Student: The target is KhpA, a bacterial RNA-binding protein, and the binder is a nanobody. Residues are numbered sequentially along each chain.
Target sequence: MKDLLEFIITNLVSKPDAISIDEKSEDGNVDLILTVDPTDMGLIIGKNGQTIRAIRKLLTVRAIAENVRVNLQLVEPAGVTSTEVTSDK
Starting nanobody: QVQLQESGGGLVQAGGSLRLSCAASGTSRLVLLMGWYRQAPGKEREFVATIAYLGATNYADSVKGRFTISRDNAKNTVYLQMNSLKPEDTAVYYCAVRLLGEGRKLYWGQGTQVTVSS

Modelled complex:
């Protein structure tokens, strides 16, 4: 899942050098914590949140195949962390 | 391990063109990001351009419209076509790559000198 997210994000953003992905896994729950340059947040979210929702759907499909739950968390600019609800089957 | 072979540097007059190449070898991992950086004497190394595996490109403002980055995924090779060269473009140009799944680790070439005379 982490490599899938890295591949997608690196091909979308204007500052791929600033990408960082941390993975935390516990009892069938996988948390992916994505950091990007603040200027790329709009690209990741997309118009009306369409892009981030598509990314989450792909991660969920992969998580089902691995029999786990996945949550993607974006680190907001100025240190505010945006936490998304854990995806479910 | 990962080896980067740069070529194509040299001396050129202002307004001229050069094409840099860099081939990556010694890995079975996907070369996710390839790019060029440059360092003039007495200055910090600066970003020039990157290209991701699917062809997304990014350029420094100082080179937009003059430089074109491309890659050949079959050869793991990145190219930098440099047109309308200026004396300010004089620097050592470094190839850099990032492999999928190694986090932020960058592999660096040894650099190739580009000198633009007026």
């Amino acid at each position: 899942m982490k490599d899938l997210l890295e591949f997608i994000i690196t091909n979308l953003v204007s500052k791929p050098d600033a990408i960082s992905i941390d993975e935390k896994s516990e009892d069938g729950n996988v948390d992916l914590i994505l950091t990007v340059d603040p200027t790329d947040m709009g690209l990741i979210i997309g118009k009306n949140g369409q892009t981030i929702r598509a990314i989450r759907k792909l991660l969920t499909v992969r998580a089902i195949a691995e029999n786990v739950r996945v949550n993607l968390q974006l680190v907001e600019p100025a240190g505010v962390t945006s936490t998304e609800v854990t995806s479910d089957k | 391990q990962v080896q980067l072979q740069e070529s194509g540097g040299g001396l050129v007059q202002a307004g001229g063109s050069l094409r840099l190449s860099c081939a990556a070898s010694g890995t079975s991992r996907l070369v996710l990001l390839m790019g060029w950086y440059r360092q003039a004497p007495g200055k910090e190394r600066e970003f020039v351009a990157t290209i991701a595996y699917l062809g997304a490109t990014n350029y420094a403002d100082s080179v937009k419209g003059r430089f074109t980055i491309s890659r050949d995924n079959a050869k793991n090779t990145v190219y930098l076509q440099m047109n309308s060269l200026k004396p300010e473009d004089t620097a050592v140009y470094y190839c850099a790559v990032r492999l999928l799944g190694e986090g932020r680790k960058l592999y660096w070439g040894q650099g190739t000198q580009v000198t633009v005379s007026s």
Nothing here has been made or tested in a lab; the structures and the effects on binding are all computed.

Student: What is predicted to happen to affinity for the target when L32N/A52S is introduced into the binder? L32 is in the first binding loop, CDR1, and A52 in the second, CDR2.

Tutor: Predicted affinity falls, so the parent stays as it is. In the parent, L32 packs against the target's E6, F7 and T10, and A52 sits against its N11. Neither new side chain is placed reliably in the model. A likely reason is that polar asparagine is a poor partner for greasy F7, though the two edits can't be separated.

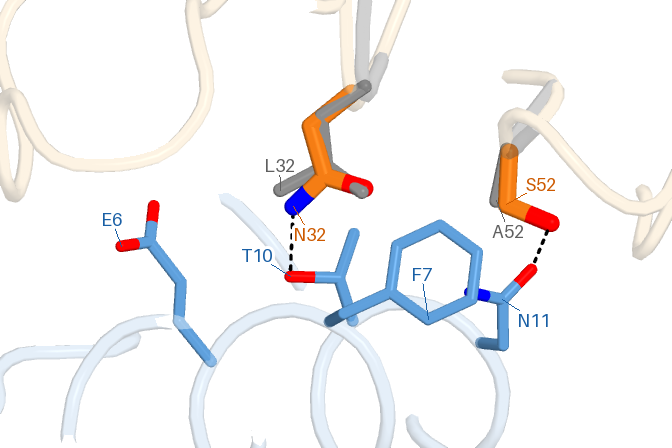
Close-up of L32N/A52S with the target's E6, F7, T10 and N11; the old side chains are gray, the new ones orange and the target's residues blue. Dashes in these pictures mark polar contacts in a single prediction; the discussion ignores those that don't recur across predictions.

Student: Would L33I/Y53M be a step backward for this binder, according to the predictions? One edit is in CDR1, the other in CDR2.

Tutor: Yes, binding is predicted to worsen, and the parent is kept. L33 packs on the target's T10 and P16, while Y53 lies against F7. The model gives no trustworthy position for I33 or M53. Both replacements are still greasy, so simple chemistry doesn't explain the drop, and the pair doesn't show which edit matters.

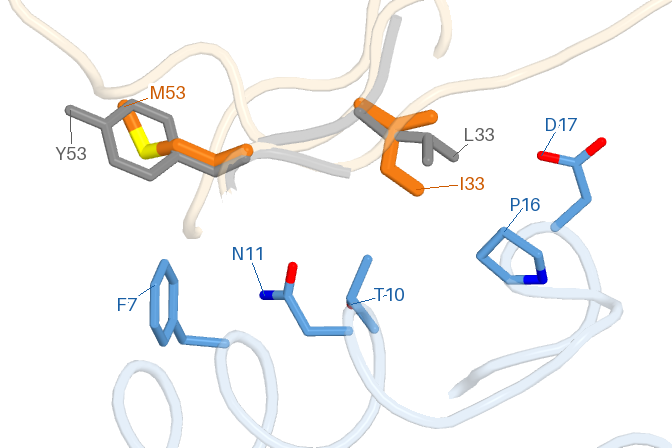
Close-up of L33I/Y53M with the target's F7, T10, N11, P16 and D17.

Student: Is predicted binding to the target enhanced by the L32N/N58K variant? That's the same CDR1 leucine, now paired with a CDR2 asparagine.

Tutor: No, it is diminished, and the parent carries on unchanged. N58's side chain hydrogen-bonds to the backbone of the target's V13 and packs on S14, and L32 has its greasy contacts as before. Again the new residues can't be placed with confidence. Losing the greasy side chain at 32 is a plausible cause, but K58 may contribute too.

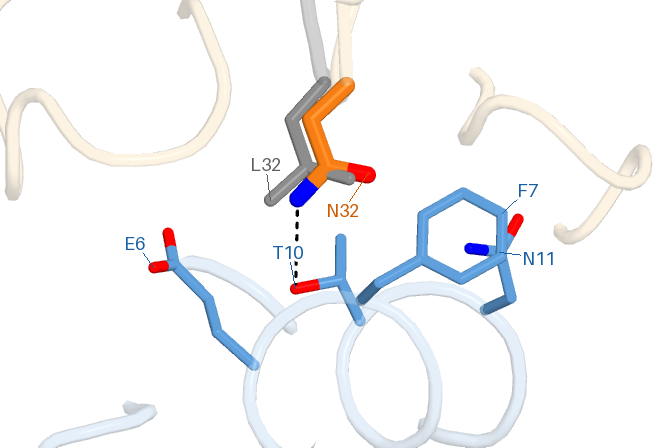
Close-up of L32N with the target's E6, F7, T10 and N11.

Student: real talk, is L100S/R104K predicted to be bad news for binding? Both residues are in the third loop, CDR3.

Tutor: Yes, predicted binding suffers, so the parent remains. L100 packs on the target's D3, E6 and F7, and R104's side chain hydrogen-bonds to the backbone of D17. The variant's model is unsure about both replacements. Serine is small and polar, so it probably offers F7 much less than leucine does. Whether K104 also hurts isn't clear from this pair.

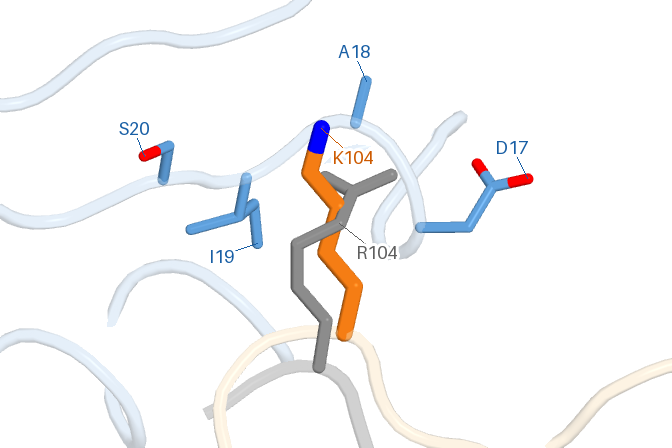
Close-up of R104K with the target's D17, A18, I19 and S20.

Student: What do the predictions say happens to affinity when L32W/R104V is introduced? This time position 32 stays greasy but gets much bigger.

Tutor: Predicted affinity falls, and by a lot; the parent stands. L32's packing on E6, F7 and T10 and R104's bond to the D17 backbone are both put at risk, and neither W32 nor V104 settles into a dependable position. Tryptophan may simply be too bulky for leucine's place, although V104 could share the blame.

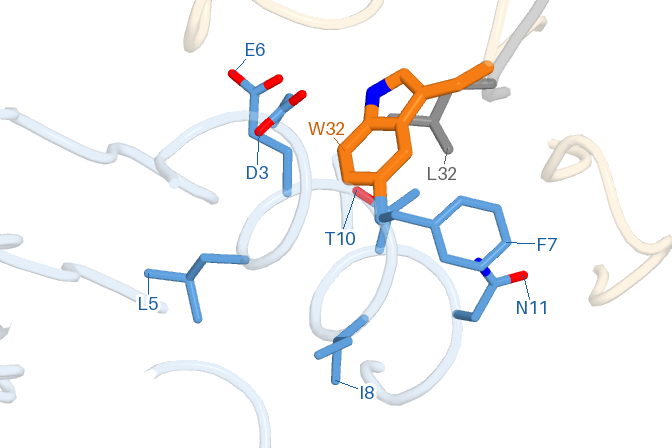
Close-up of L32W with the target's D3, L5, E6, F7, I8, T10 and N11.

Student: Would L32R/L33I be a step backward in the predictions? These are neighbors in CDR1.

Tutor: Yes, binding is expected to worsen, and the parent is retained. Together the two leucines cover E6, F7, T10 and P16 on the target, and the model can't confidently place their replacements. Arginine swaps a greasy side chain for a long, charged one, which probably suits F7 badly. I33 might also contribute.

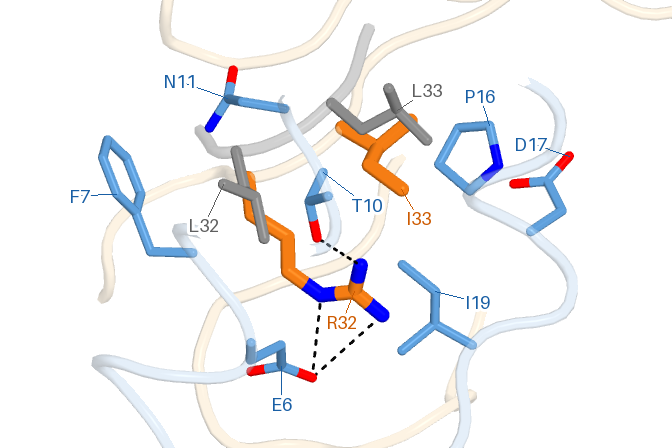
Close-up of L32R/L33I with the target's E6, F7, T10, N11, P16, D17 and I19.

Student: Is predicted binding enhanced by the L99A/R104K variant, with both edits in CDR3?

Tutor: No, it is essentially unaltered, so the parent doesn't change. L99 only grazes the target's E6, and A99 does the same, so there is little to lose there. K104 gives up arginine's bond to the D17 backbone and makes only light contact with D17, A18, I19 and S20. The simplest inference is that neither original side chain contributes much, though two effects could also cancel.

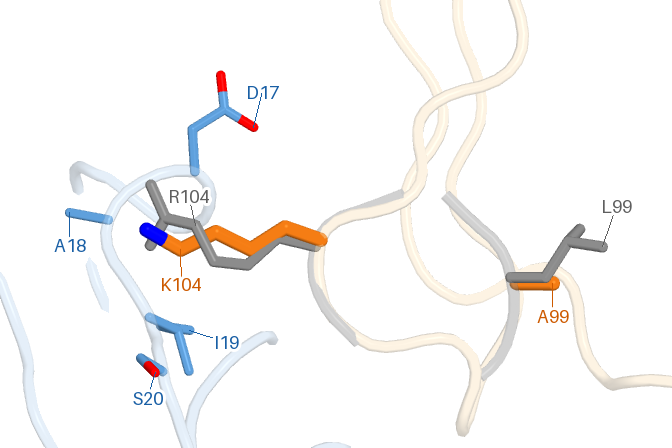
Close-up of R104K/L99A with the target's D17, A18, I19 and S20.

Student: real talk, is G55N/R98K predicted to be bad news for binding? G55 is in CDR2 and R98 in CDR3.

Tutor: No, good news: predicted binding rises, and this variant becomes the parent. N55 touches the target's N11 as lightly as G55 did. R98 had a salt bridge with D17 and a side-chain bond to the P16 backbone; K98 has a salt bridge with E6 instead. Lysine keeps the positive charge that suits this acidic surface. But L100 also loses its packing on F7 and R104 its bond to the D17 backbone, so the contacts don't fully explain the gain.

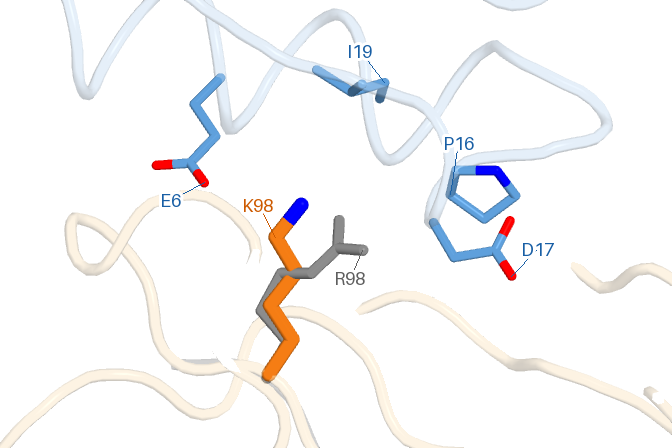
Close-up of R98K with the target's E6, P16, D17 and I19.

Student: What is predicted to happen to affinity when Y53H/G103N goes into this new parent?

Tutor: Predicted affinity holds steady, so the parent is not replaced. H53 still packs on the target's F7, but the bond from Y53's backbone to N11 disappears. N103's side chain gains a bond to the I21 backbone, where G103 only brushed E6, and L33 now also packs on D17. Gains and losses may roughly balance. Histidine, like tyrosine, is aromatic, which fits its staying on F7.

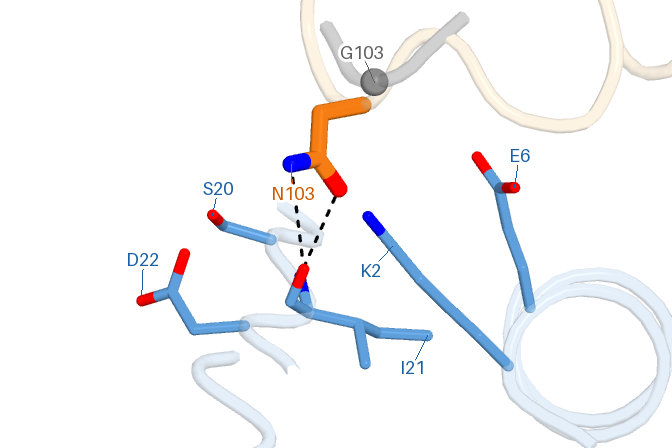
Close-up of G103N with the target's K2, E6, S20, I21 and D22.

Student: Would L30M, a single edit in CDR1, be a step backward by prediction?

Tutor: No, more like standing still in the predictions, and the parent is kept. L30 packs on the target's F7, and so does M30. Both side chains are greasy and similar in size, which probably explains why the swap makes so little difference.

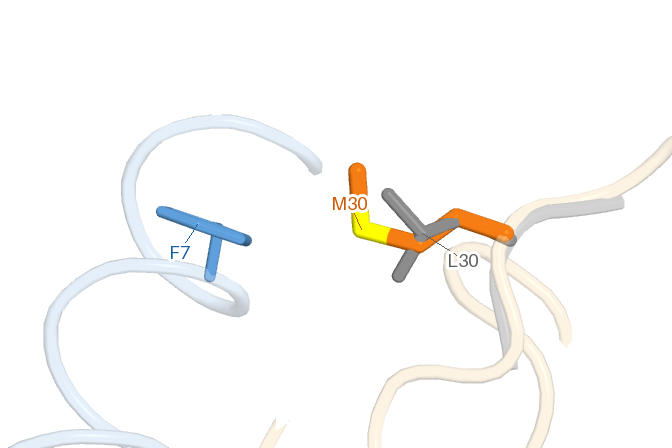
Close-up of L30M with the target's F7.

Student: Is predicted binding enhanced by the L33I/R104I variant?

Tutor: No, it is diminished, and the parent holds its place. I33 keeps leucine's packing on the target's T10 and P16. In this parent R104 packs on A18 and its side chain bonds to the I19 backbone, whereas I104 just skims I19. The visible loss is at 104, but these contacts don't establish that it causes the drop.

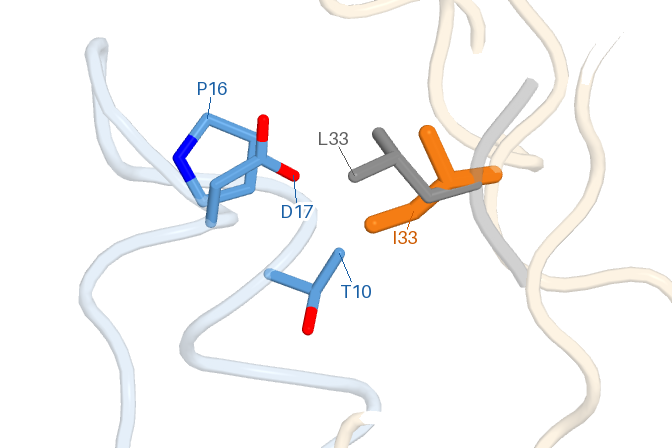
Close-up of L33I with the target's T10, P16 and D17.

Student: real talk, is L32K/L100N predicted to be bad news for binding? It makes two greasy positions polar at once.

Tutor: Yes, predicted binding suffers badly, and the parent stays. L32 packs on the target's E6, F7 and T10, and L100 on D3 and E6. Neither K32 nor N100 gets a reliable position. Trading two greasy side chains for polar ones is the likely problem, but the variant doesn't divide the damage between them.

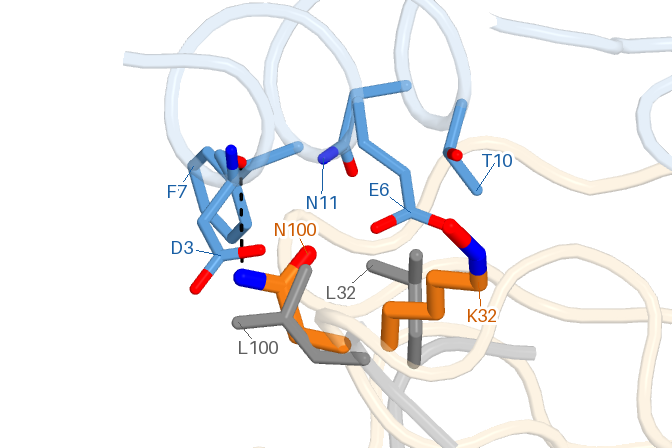
Close-up of L32K/L100N with the target's D3, E6, F7, T10 and N11.

Student: What do the predictions give for affinity when R104G is introduced alone? It removes a whole side chain from CDR3.

Tutor: Predicted affinity rises, and R104G joins the parent. Arginine's packing on A18 and its bond to the I19 backbone go, but G104's own backbone now bonds to the target's E6. L33 and Y37 also pack on D17, and K98's side chain bonds to the D17 backbone. Since this edit stands alone, the gain is its own. Perhaps losing a bulky side chain lets the neighbors make better contact.

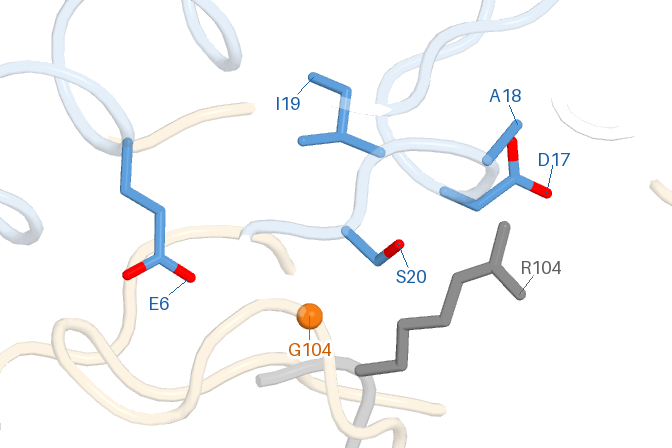
Close-up of R104G with the target's E6, D17, A18, I19 and S20.

Student: Would A56R/N58S be a step backward in the predictions? Both are in CDR2.

Tutor: No, a step forward in predicted binding, and the pair is carried into the parent. A56 packs only on the target's N11. R56 packs on N11, L12 and V13, and its side chain bonds to the backbone of L12 and V13. S58 trades N58's bond to the V13 backbone for one to S14's, and Y53's backbone bonds to N11. Arginine's longer, polar side chain plausibly helps, but the edits weren't separated.

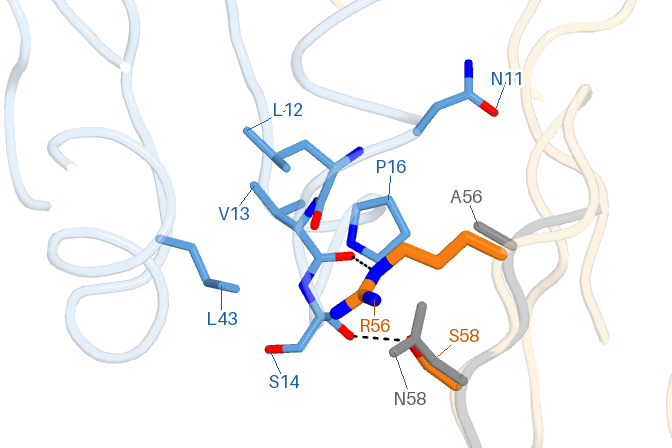
Close-up of A56R/N58S with the target's N11, L12, V13, S14, P16 and L43.

Student: Is predicted binding enhanced by the R56T/L100S variant, which revisits that new arginine?

Tutor: No, it is diminished, so the parent keeps R56 and L100. T56 holds only N11, by packing and a side-chain bond to its backbone, and S100 merely grazes D3 and E6, leaving F7. The backbones of G101 and G103 gain bonds to D3 and S20, but L32 loses T10 and G104 loses E6. Both new side chains are smaller, which probably costs contact; their shares are unknown.

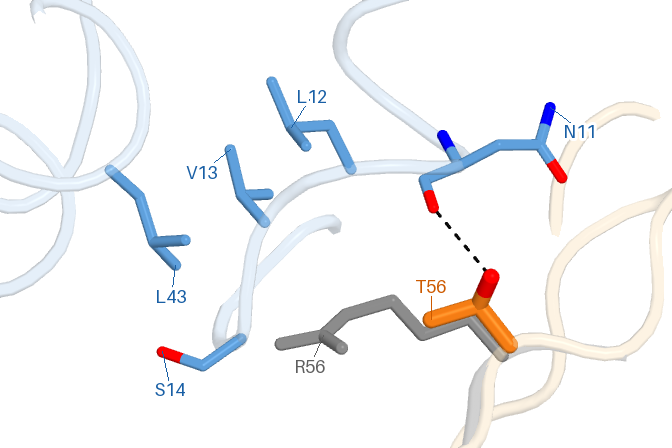
Close-up of R56T with the target's N11, L12, V13, S14 and L43.

Student: real talk, is G103D/L106N predicted to be bad news for binding? Both are in CDR3.

Tutor: No, good news: predicted binding rises, and the variant becomes the parent. G103 had backbone bonds to the target's E6 and I21; D103 forms a salt bridge with K2 instead. K98 gains one with D17, while L33 and Y37 stop packing on D17 and R56 stops packing on L12. Opposite charges at D103 and K2 are a plausible source of the gain. Neither L106 nor N106 steadily touches the target, so its part is unclear.

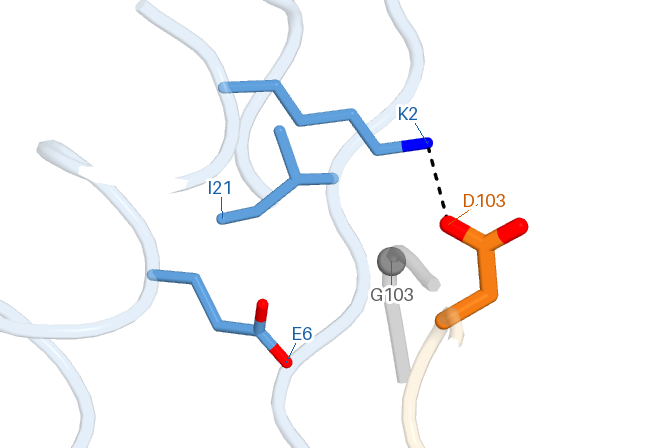
Close-up of G103D with the target's K2, E6 and I21.

Student: So which design comes out on top?

Tutor: That one does. It carries G55N, A56R, N58S, R98K, G103D, R104G and L106N, and its predicted binding is far better than the starting design's.
Final nanobody: QVQLQESGGGLVQAGGSLRLSCAASGTSRLVLLMGWYRQAPGKEREFVATIAYLNRTSYADSVKGRFTISRDNAKNTVYLQMNSLKPEDTAVYYCAVKLLGEDGKNYWGQGTQVTVSS

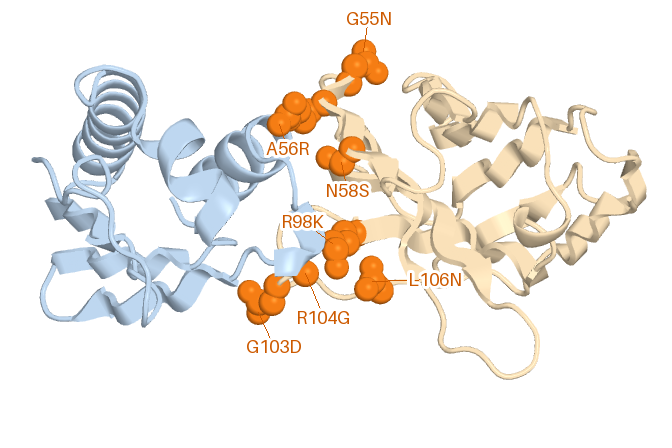
The whole final complex, with the target in pale blue, the binder in pale orange, and the side chains that differ from the start as orange spheres.

Student: What does this target want from a binder, then?

Tutor: The predictions favor a greasy center around the target's F7, built from L30, L32, Y53, L54 and L100, with L33 beside it on T10 and P16. Position 30 accepts methionine. Position 32 seems to want leucine itself: asparagine, arginine, lysine and tryptophan all come with predicted losses, though always alongside another edit. Polar replacements at 100 fare poorly too, with the same caveat. Isoleucine at 33 appears only in losing pairs, for reasons the contacts don't reveal.

Around that center, charge should match. The target's D3, E6 and D17 are acidic, which suits a positive side chain at 98, and its K2 suits an acidic one at 103. Along N11 to S14, a long, polar side chain at 56 and a small, polar one at 58 look useful, though they were only tested together. At 104, glycine is favored over arginine, and that edit was tested by itself.

So the things to avoid are polar or oversized side chains in the greasy center, and bulk at 104 kept only for the sake of one hydrogen bond.